Designing a minibinder against a DUF4145 domain-containing protein

Our target is a DUF4145 domain-containing protein from Betaproteobacteria: MSSPSEKWEMLLTPAVMQEKLVSASLYIAAYDLLKESIVGRIRSFYMVGFDENGEIVDEKYEKTVAARNKSILYASLDWLRENGVVEESDCEVFERIRKTRNLLAHELLAIVTASKESDHIERFEELVSLLKKIEVWWVVNVEIPVNPDFDGKEIDEKGIVPGPVLMLQMMLEVASGNEDLLKQYRAKSNGASWL

The starting binder is: MSFFFFVSSEILNYILENDDDPGNDYLKLLILIYAYRAAYKKVKEGGGSEEEKELVRRLREAAKKVLDRLKERLEKVREKIS

Backbone model:
Amino acid sequence: MSSPSEKWEMLLTPAVMQEKLVSASLYIAAYDLLKESIVGRIRSFYMVGFDENGEIVDEKYEKTVAARNKSILYASLDWLRENGVVEESDCEVFERIRKTRNLLAHELLAIVTASKESDHIERFEELVSLLKKIEVWWVVNVEIPVNPDFDGKEIDEKGIVPGPVLMLQMMLEVASGNEDLLKQYRAKSNGASWL
Amino acid sequence: MSFFFFVSSEILNYILENDDDPGNDYLKLLILIYAYRAAYKKVKEGGGSEEEKELVRRLREAAKKVLDRLKERLEKVREKIS
């Protein structure tokens, strides 16, 4: 733990404060992506229609997925485990990821002022890896089989970059100070062409 | 829904102009439903222009076309995954 003088210096240093706030915020956003991948992908998989409120799911979803646990998150994770999408060790990793997210959400001030340490940097790597594992499974086992353009073709799983993973990679680039994406967006949004 | 909230108007226009192409129907469907729900809400809350109302109709029609084309293959995949 830093001395009181060091804590005040850190709190008043814009770059240090920005880095801590951004890394914590990025982790929480990445967790939301992971949670959507665990819950939302299964729900969409059971879709049989839609209306102005969104997807209409098959009635089987309740008995097959939602009934596994009082929490839809844990019910979804159990479905993923039973179907070989994730392993029991992945469920243990998810619990560590979730606990770190809860720590960041509830004790952000203490973490930013260095009164409390957080392992969210290390957990972030595990979060991205788990997200990629789940999302690659959906591409290989659902998205490709329902696409007739891939009938009879070999699939290079190592070359798959799922959309949520790509978005997280872009957020990480922006958060680390890479302005190339912003410059490209501004040029395109203002009617200027950089292509 | 998380990876879809950054869908640009250009990606959406491409999907709408190519809704007869069966490539990537599963991804197209998810994007179209998200866009339909968002466009519908905007028109309902703001009393949207005729252009915005037409967009809602186009999105609904495209989503239905893609769903109808996709549903047999998706059901086969569901039967393989318990």
């Amino acid at each position: 733990m830093s001395s009181p003088s060091e804590k005040w210096e850190m709190l008043l240093t814009p770059a240090v404060m920005q880095e801590k706030l951004v890394s914590a915020s990025l982790y929480i956003a990445a967790y939301d992506l992971l949670k959507e991948s665990i819950v939302g992908r299964i729900r969409s998989f059971y879709m049989v229609g839609f209306d102005e409120n969104g997807e209409i799911v098959d009635e089987k979803y309740e008995k097959t997925v939602a009934a596994r646990n009082k929490s839809i998150l844990y019910a979804s994770l159990d479905w993923l485990r039973e179907n070989g999408v994730v392993e029991e060790s992945d469920c243990e990793v998810f619990e560590r990821i979730r606990k770190t997210r809860n720590l960041l959400a509830h004790e952000l001030l203490a973490i930013v002022t260095a009164s409390k340490e957080s392992d969210h940097i290390e957990r972030f790597e595990e979060l991205v890896s788990l997200l990629k594992k789940i999302e690659v499974w959906w591409v290989v086992n659902v998205e490709i089989p329902v696409n007739p353009d891939f009938d009879g073709k070999e699939i290079d799983e190592k070359g798959i970059v799922p959309g949520p993973v790509l978005m997280l990679q872009m957020m990480l680039e922006v958060a680390s100070g890479n302005e190339d994406l912003l410059k490209q967006y501004r040029a395109k949004s203002n009617g200027a062409s950089w292509l | 829904m998380s990876f879809f909230f950054f869908v640009s108007s250009e990606i959406l226009n491409y999907i709408l102009e190519n809704d007869d192409d069966p490539g990537n129907d599963y991804l197209k469907l998810l994007i179209l439903i998200y866009a339909y729900r968002a466009a519908y809400k905007k028109v309902k809350e703001g009393g949207g222009s005729e252009e915005e109302k037409e967009l809602v109709r186009r999105l609904r029609e495209a989503a239905k076309k893609v769903l109808d084309r996709l549903k047999e293959r998706l059901e086969k995949v569901r039967e393989k995954i318990s």

Every structure here is computed, and the effect of each swap is inferred from a model's assessment of the interface, with nothing measured.

We begin with R60H+L70F, in the binder's third helix, and computed binding goes down. Histidine still meets the target's F50, and phenylalanine still meets its V146. But the binder settles differently, and its P22 leaves the target's P148. The new rings may fit less comfortably, though we cannot say which matters.

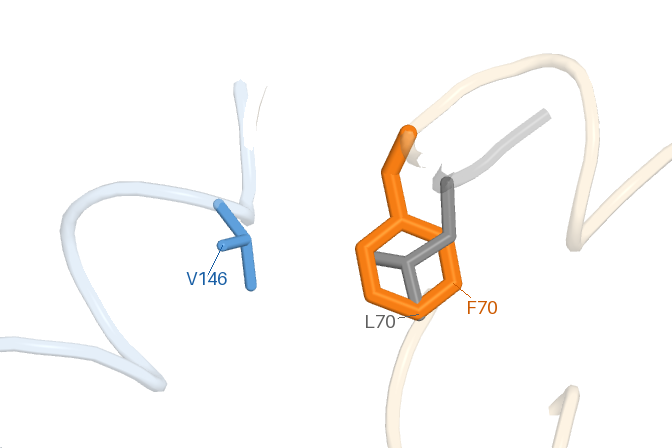
L70F beside the target's V146, with the old side chain gray, the new one orange and the target blue. These views use one predicted model apiece and draw its polar contacts as dashes; the text counts only contacts that most of the models share.

With F3K+L67V, the predicted effect is negative. In the binder's opening loop, lysine gives up the contact phenylalanine made with the target's M167. On the third helix, leucine reached the target's G49 and F50, whereas the shorter valine reaches V48 and G49. The binder's I33 also loses that F50 ring, so thinner hydrophobic cover is a plausible cause.

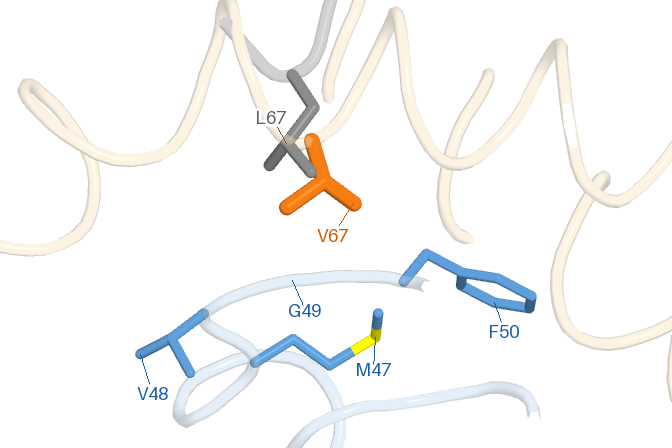
L67V with the target's M47, V48, G49 and F50.

The mutant M1R+K64L+R78I is level with the incumbent, our best design so far. The first residue only grazes the target's E36 either way, and leucine at 64 rests against the target's F50 as lysine did. Late in the third helix, R78 donated hydrogen bonds to the backbone of the target's F45 and M47. Isoleucine cannot, though it still touches F45. Those bonds seem dispensable in this combination.

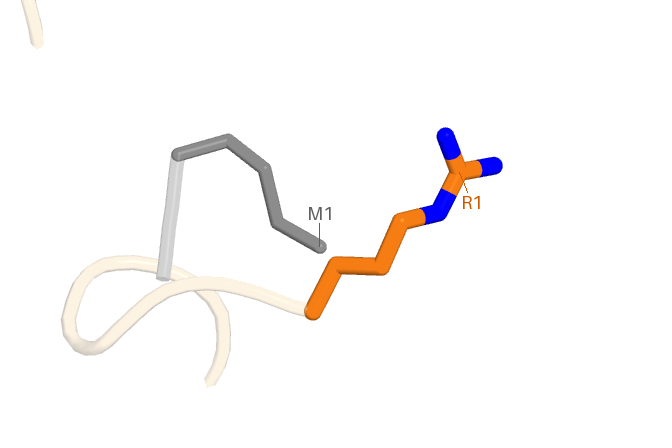
M1R, with the old binder laid onto the new pose and no target residue near enough to draw.

R37L+Y40E+L74A is inferior by the score. On the second helix, position 37 moves from the target's N53 to E52 and G54, while position 40 now sets an acid against the acidic E52. On the third, alanine keeps the target's F45 but lets go of V146, and the whole binder shifts. Charge repulsion and lost hydrophobic bulk could both contribute.

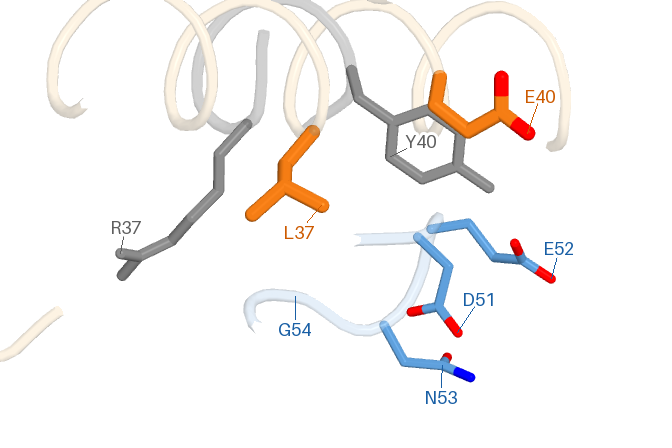
R37L and Y40E with the target's D51, E52, N53 and G54.

Next comes Y40F+K64N, and computed binding goes up. Tyrosine at 40 touched only the target's E52, but phenylalanine lies along E52, N53 and G54. Asparagine at 64 keeps lysine's contact with the target's F50 and adds a hydrogen bond to its backbone, a job that suits a short amide. The binder's Y36 also gains a bond to the backbone of the target's D51. This loop appears more closely held, although neither swap can take sole credit. Both carry forward in the new incumbent.

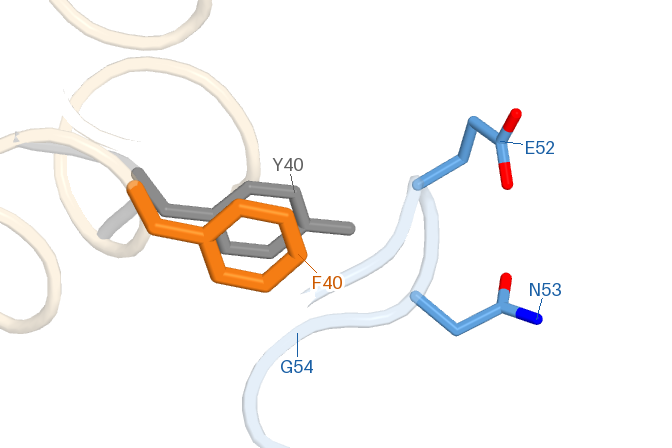
Y40F with the target's E52, N53 and G54, the old binder laid onto the new pose.

For R73N+V77T+R78Y, all late in the third helix, the predicted effect is strongly negative. R73 reached the target's P148 and formed a salt bridge with D151, and asparagine does neither. Threonine at 77 keeps valine's partners, the target's F45 and V142, but brings a hydroxyl to that greasy patch. Tyrosine at 78 retains the bond to the target's F45 backbone and loses the one to M47. Since an earlier mutant tolerated losing R78, suspicion leans toward 73 and 77, though tyrosine's bulk may also matter.

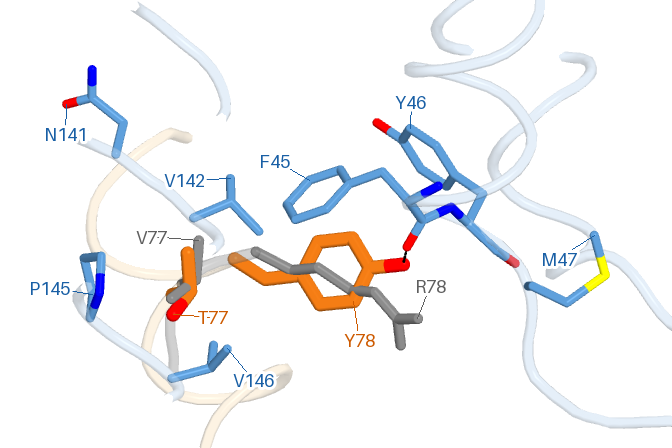
R78Y and V77T with target residues including F45, Y46, M47 and V142.

Computed binding falls sharply with L29Q+L67E. On the second helix, L29 only brushed the target's F50, and glutamine makes no lasting contact. L67 spanned the target's M47 through F50, while glutamate keeps just V48. A charge is probably a poor substitute for leucine on this nonpolar stretch.

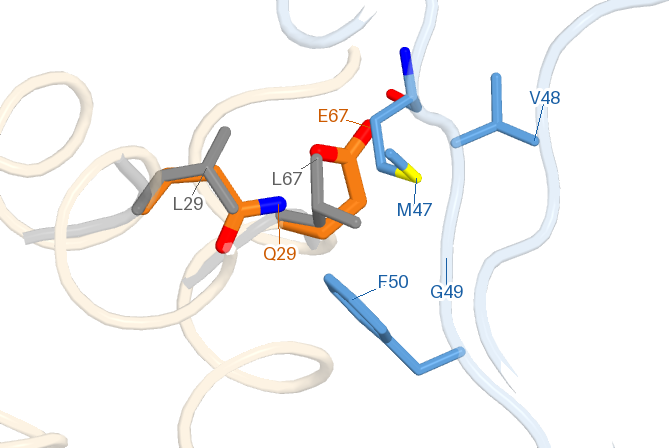
L67E and L29Q with the target's M47 through F50.

Y26F+L27F+R37E, all in the second helix, is inferior to the incumbent by the score. Without its hydroxyl, residue 26 keeps the target's V142 and E143 but loses V146. Position 27 stays off the target. In the incumbent, R37 pairs with the target's E55 while sitting near the like-charged R43, and glutamate reverses both relationships. With one attraction traded for another, the contacts leave the cause unclear.

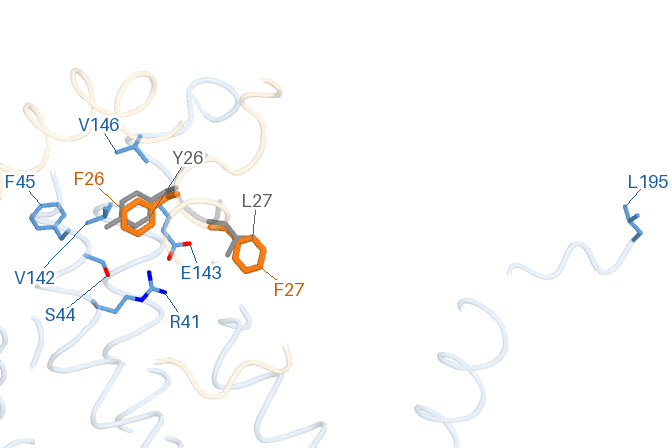
Y26F and L27F with target residues including V142, E143 and V146.

With K42A+N64Q+L70I, computed binding goes down. Position 42, in the second helix, is away from the target. Glutamine at 64 keeps the bond to the target's F50 backbone, and isoleucine at 70 still meets V146. Elsewhere, the binder's I33 loses the target's S44, and its R60 loses a bond to the target's D51 backbone. The longer amide or branched isoleucine may subtly alter the fit.

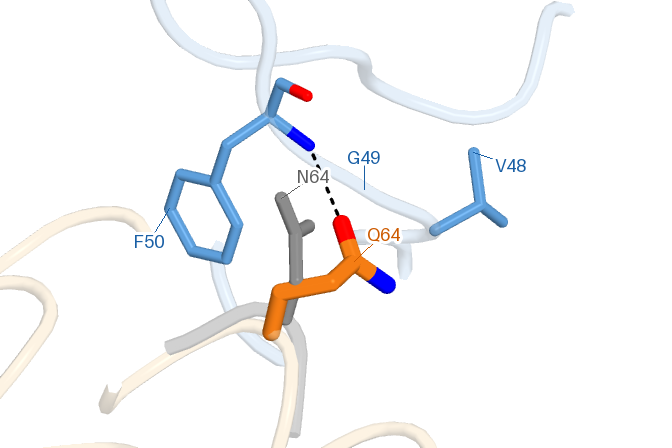
N64Q with the target's V48, G49 and F50.

F40N+A63Y+S82F leaves computed binding about where it was. Asparagine at 40 abandons the target's E52 to G54. Meanwhile tyrosine at 63, in the third helix, extends alanine's contact with the target's F50 to M47 and G49. At the binder's tail, phenylalanine exchanges a backbone bond to the target's N83 for contact with F45 and Y46. Gains and losses may cancel.

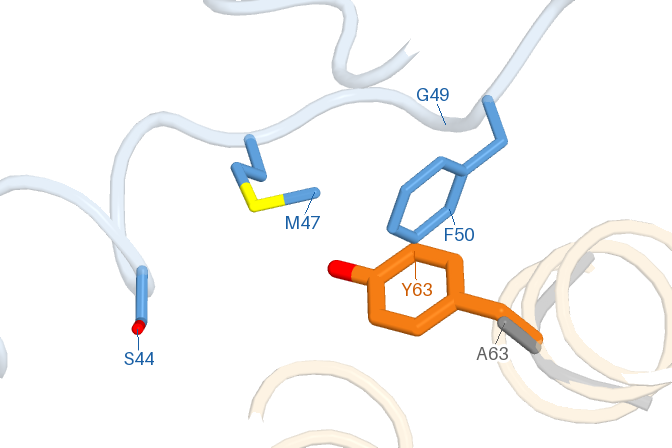
A63Y with the target's S44, M47, G49 and F50.

The predicted effect of F3R+N24Q+L30I is neutral. F3, by now against the target's A29 and L33, loses both as arginine. Loop residue 24 gives up a faint touch on the target's N147, and second-helix residue 30 still skims R41 and S44. These contacts look peripheral, which suggests that L67V was the costlier swap in F3K+L67V.

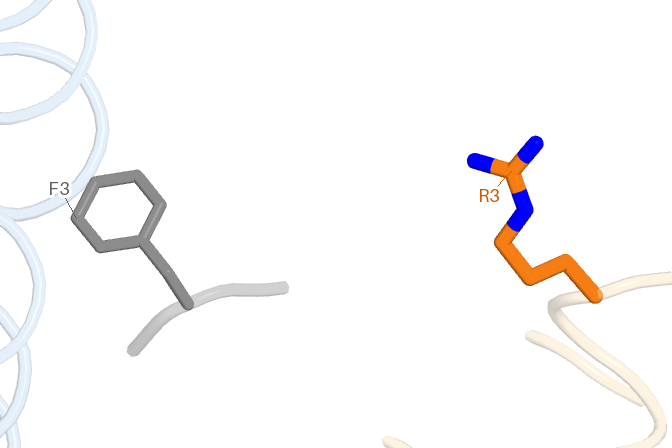
F3R, with the old binder laid onto the new pose and no target residue within drawing range.

For E10Q+Y36R+A63N, the predicted effect is negative. Position 10, in the first helix, is clear of the target here. On the second, Y36 lay against the target's F50 and G54 and bonded to the D51 backbone. Arginine keeps F50, adds M47 and forms a salt bridge with E55, but loses the rest. Asparagine at 63 has only a loose hold where alanine met the target's F50. Polar side chains may suit the surroundings of that ring poorly.

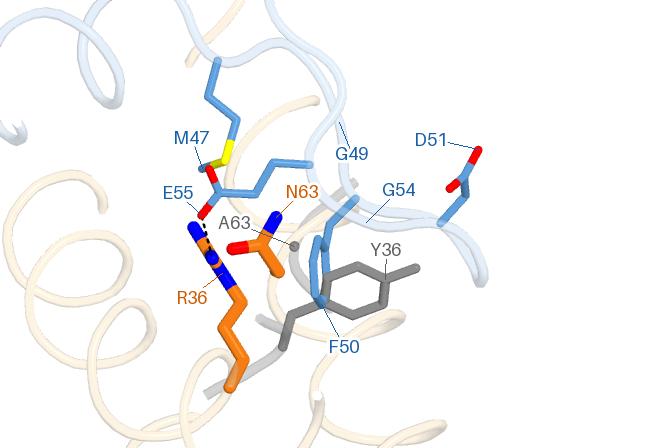
Y36R and A63N with target residues including F50, D51, G54 and E55.

F4Y+Y26W+Y36F ties with the incumbent. In the opening loop, residue 4 leaves the target's L33 and E36 and just brushes R41. Tryptophan at 26 trades the target's V146 for F45. Phenylalanine at 36 loses the hydrogen bond but stays against the target's F50 and G54, adding E55, so the ring may matter more than the hydroxyl.

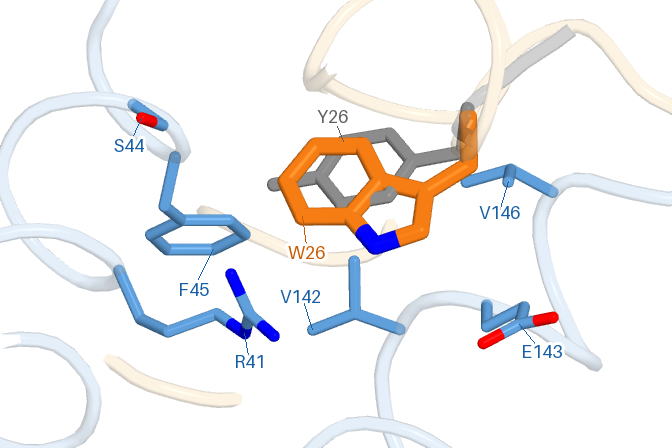
Y26W with target residues including F45, V142, E143 and V146.

I11D+V66I+K80R is superior by the score. Neither 11, in the first helix, nor 66, in the third, touches the target before or after. Arginine at 80, near that helix's end, just reaches the target's N141 and P145, which lysine did not. The binder's F3 also picks up the target's G163 and M167. These small differences do not clearly explain the gain. All three swaps join the incumbent.

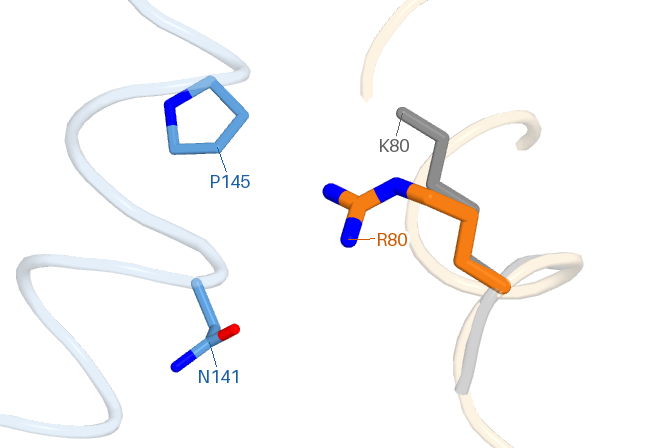
K80R with the target's N141 and P145.

With D21E+L27P+L70I, computed binding is essentially unchanged. Loop residue 21 stays off the target. Proline at 27 gains the target's E143 while the neighboring binder residue Y26 loses V146. Isoleucine at 70 touches that valine as leucine did, so L70I alone may not explain the earlier drop with K42A+N64Q+L70I.

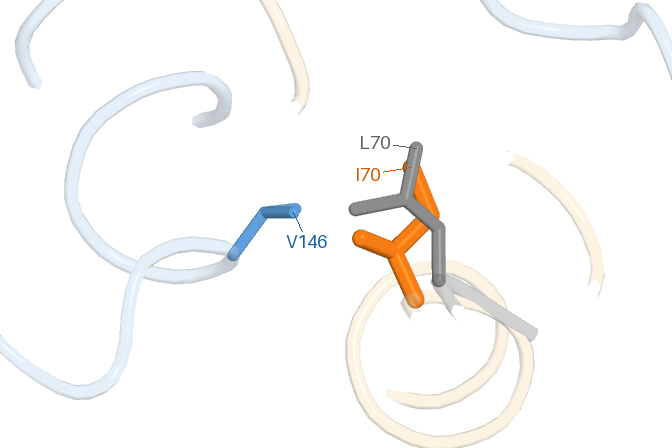
L70I beside the target's V146.

The best design overall carries I11D+Y40F+K64N+V66I+K80R, and is predicted to bind better than the start, with a confidently modelled interface: MSFFFFVSSEDLNYILENDDDPGNDYLKLLILIYAYRAAFKKVKEGGGSEEEKELVRRLREAANKILDRLKERLEKVRERIS

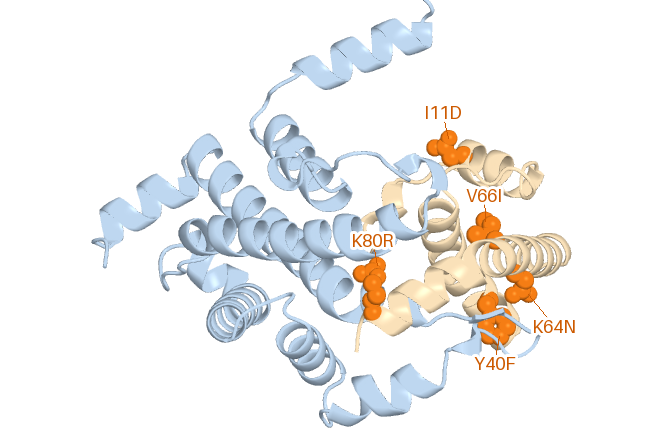
The final complex, target pale blue and binder pale orange, with side chains that differ from the start as orange spheres.

So what does this target want? Around its M47 to E55 stretch, the predictions favor nonpolar cover from binder positions 33, 63 and 67, especially leucine at 67, and an aromatic ring at 36. They favor phenylalanine at 40 together with asparagine at 64, which bonds to the target's backbone, and keeping arginine at 37. Across the target's F45, V142 and V146, they favor a large aromatic at binder position 26 and aliphatic side chains at 70, 74 and 77, with arginine at 73 reaching the target's D151.

The predictions argue against shortening or charging binder residue 67, putting an acid at 40, or adding polarity at 36, 63 and 77. Every mutant combined several swaps, so each of these preferences remains an inference.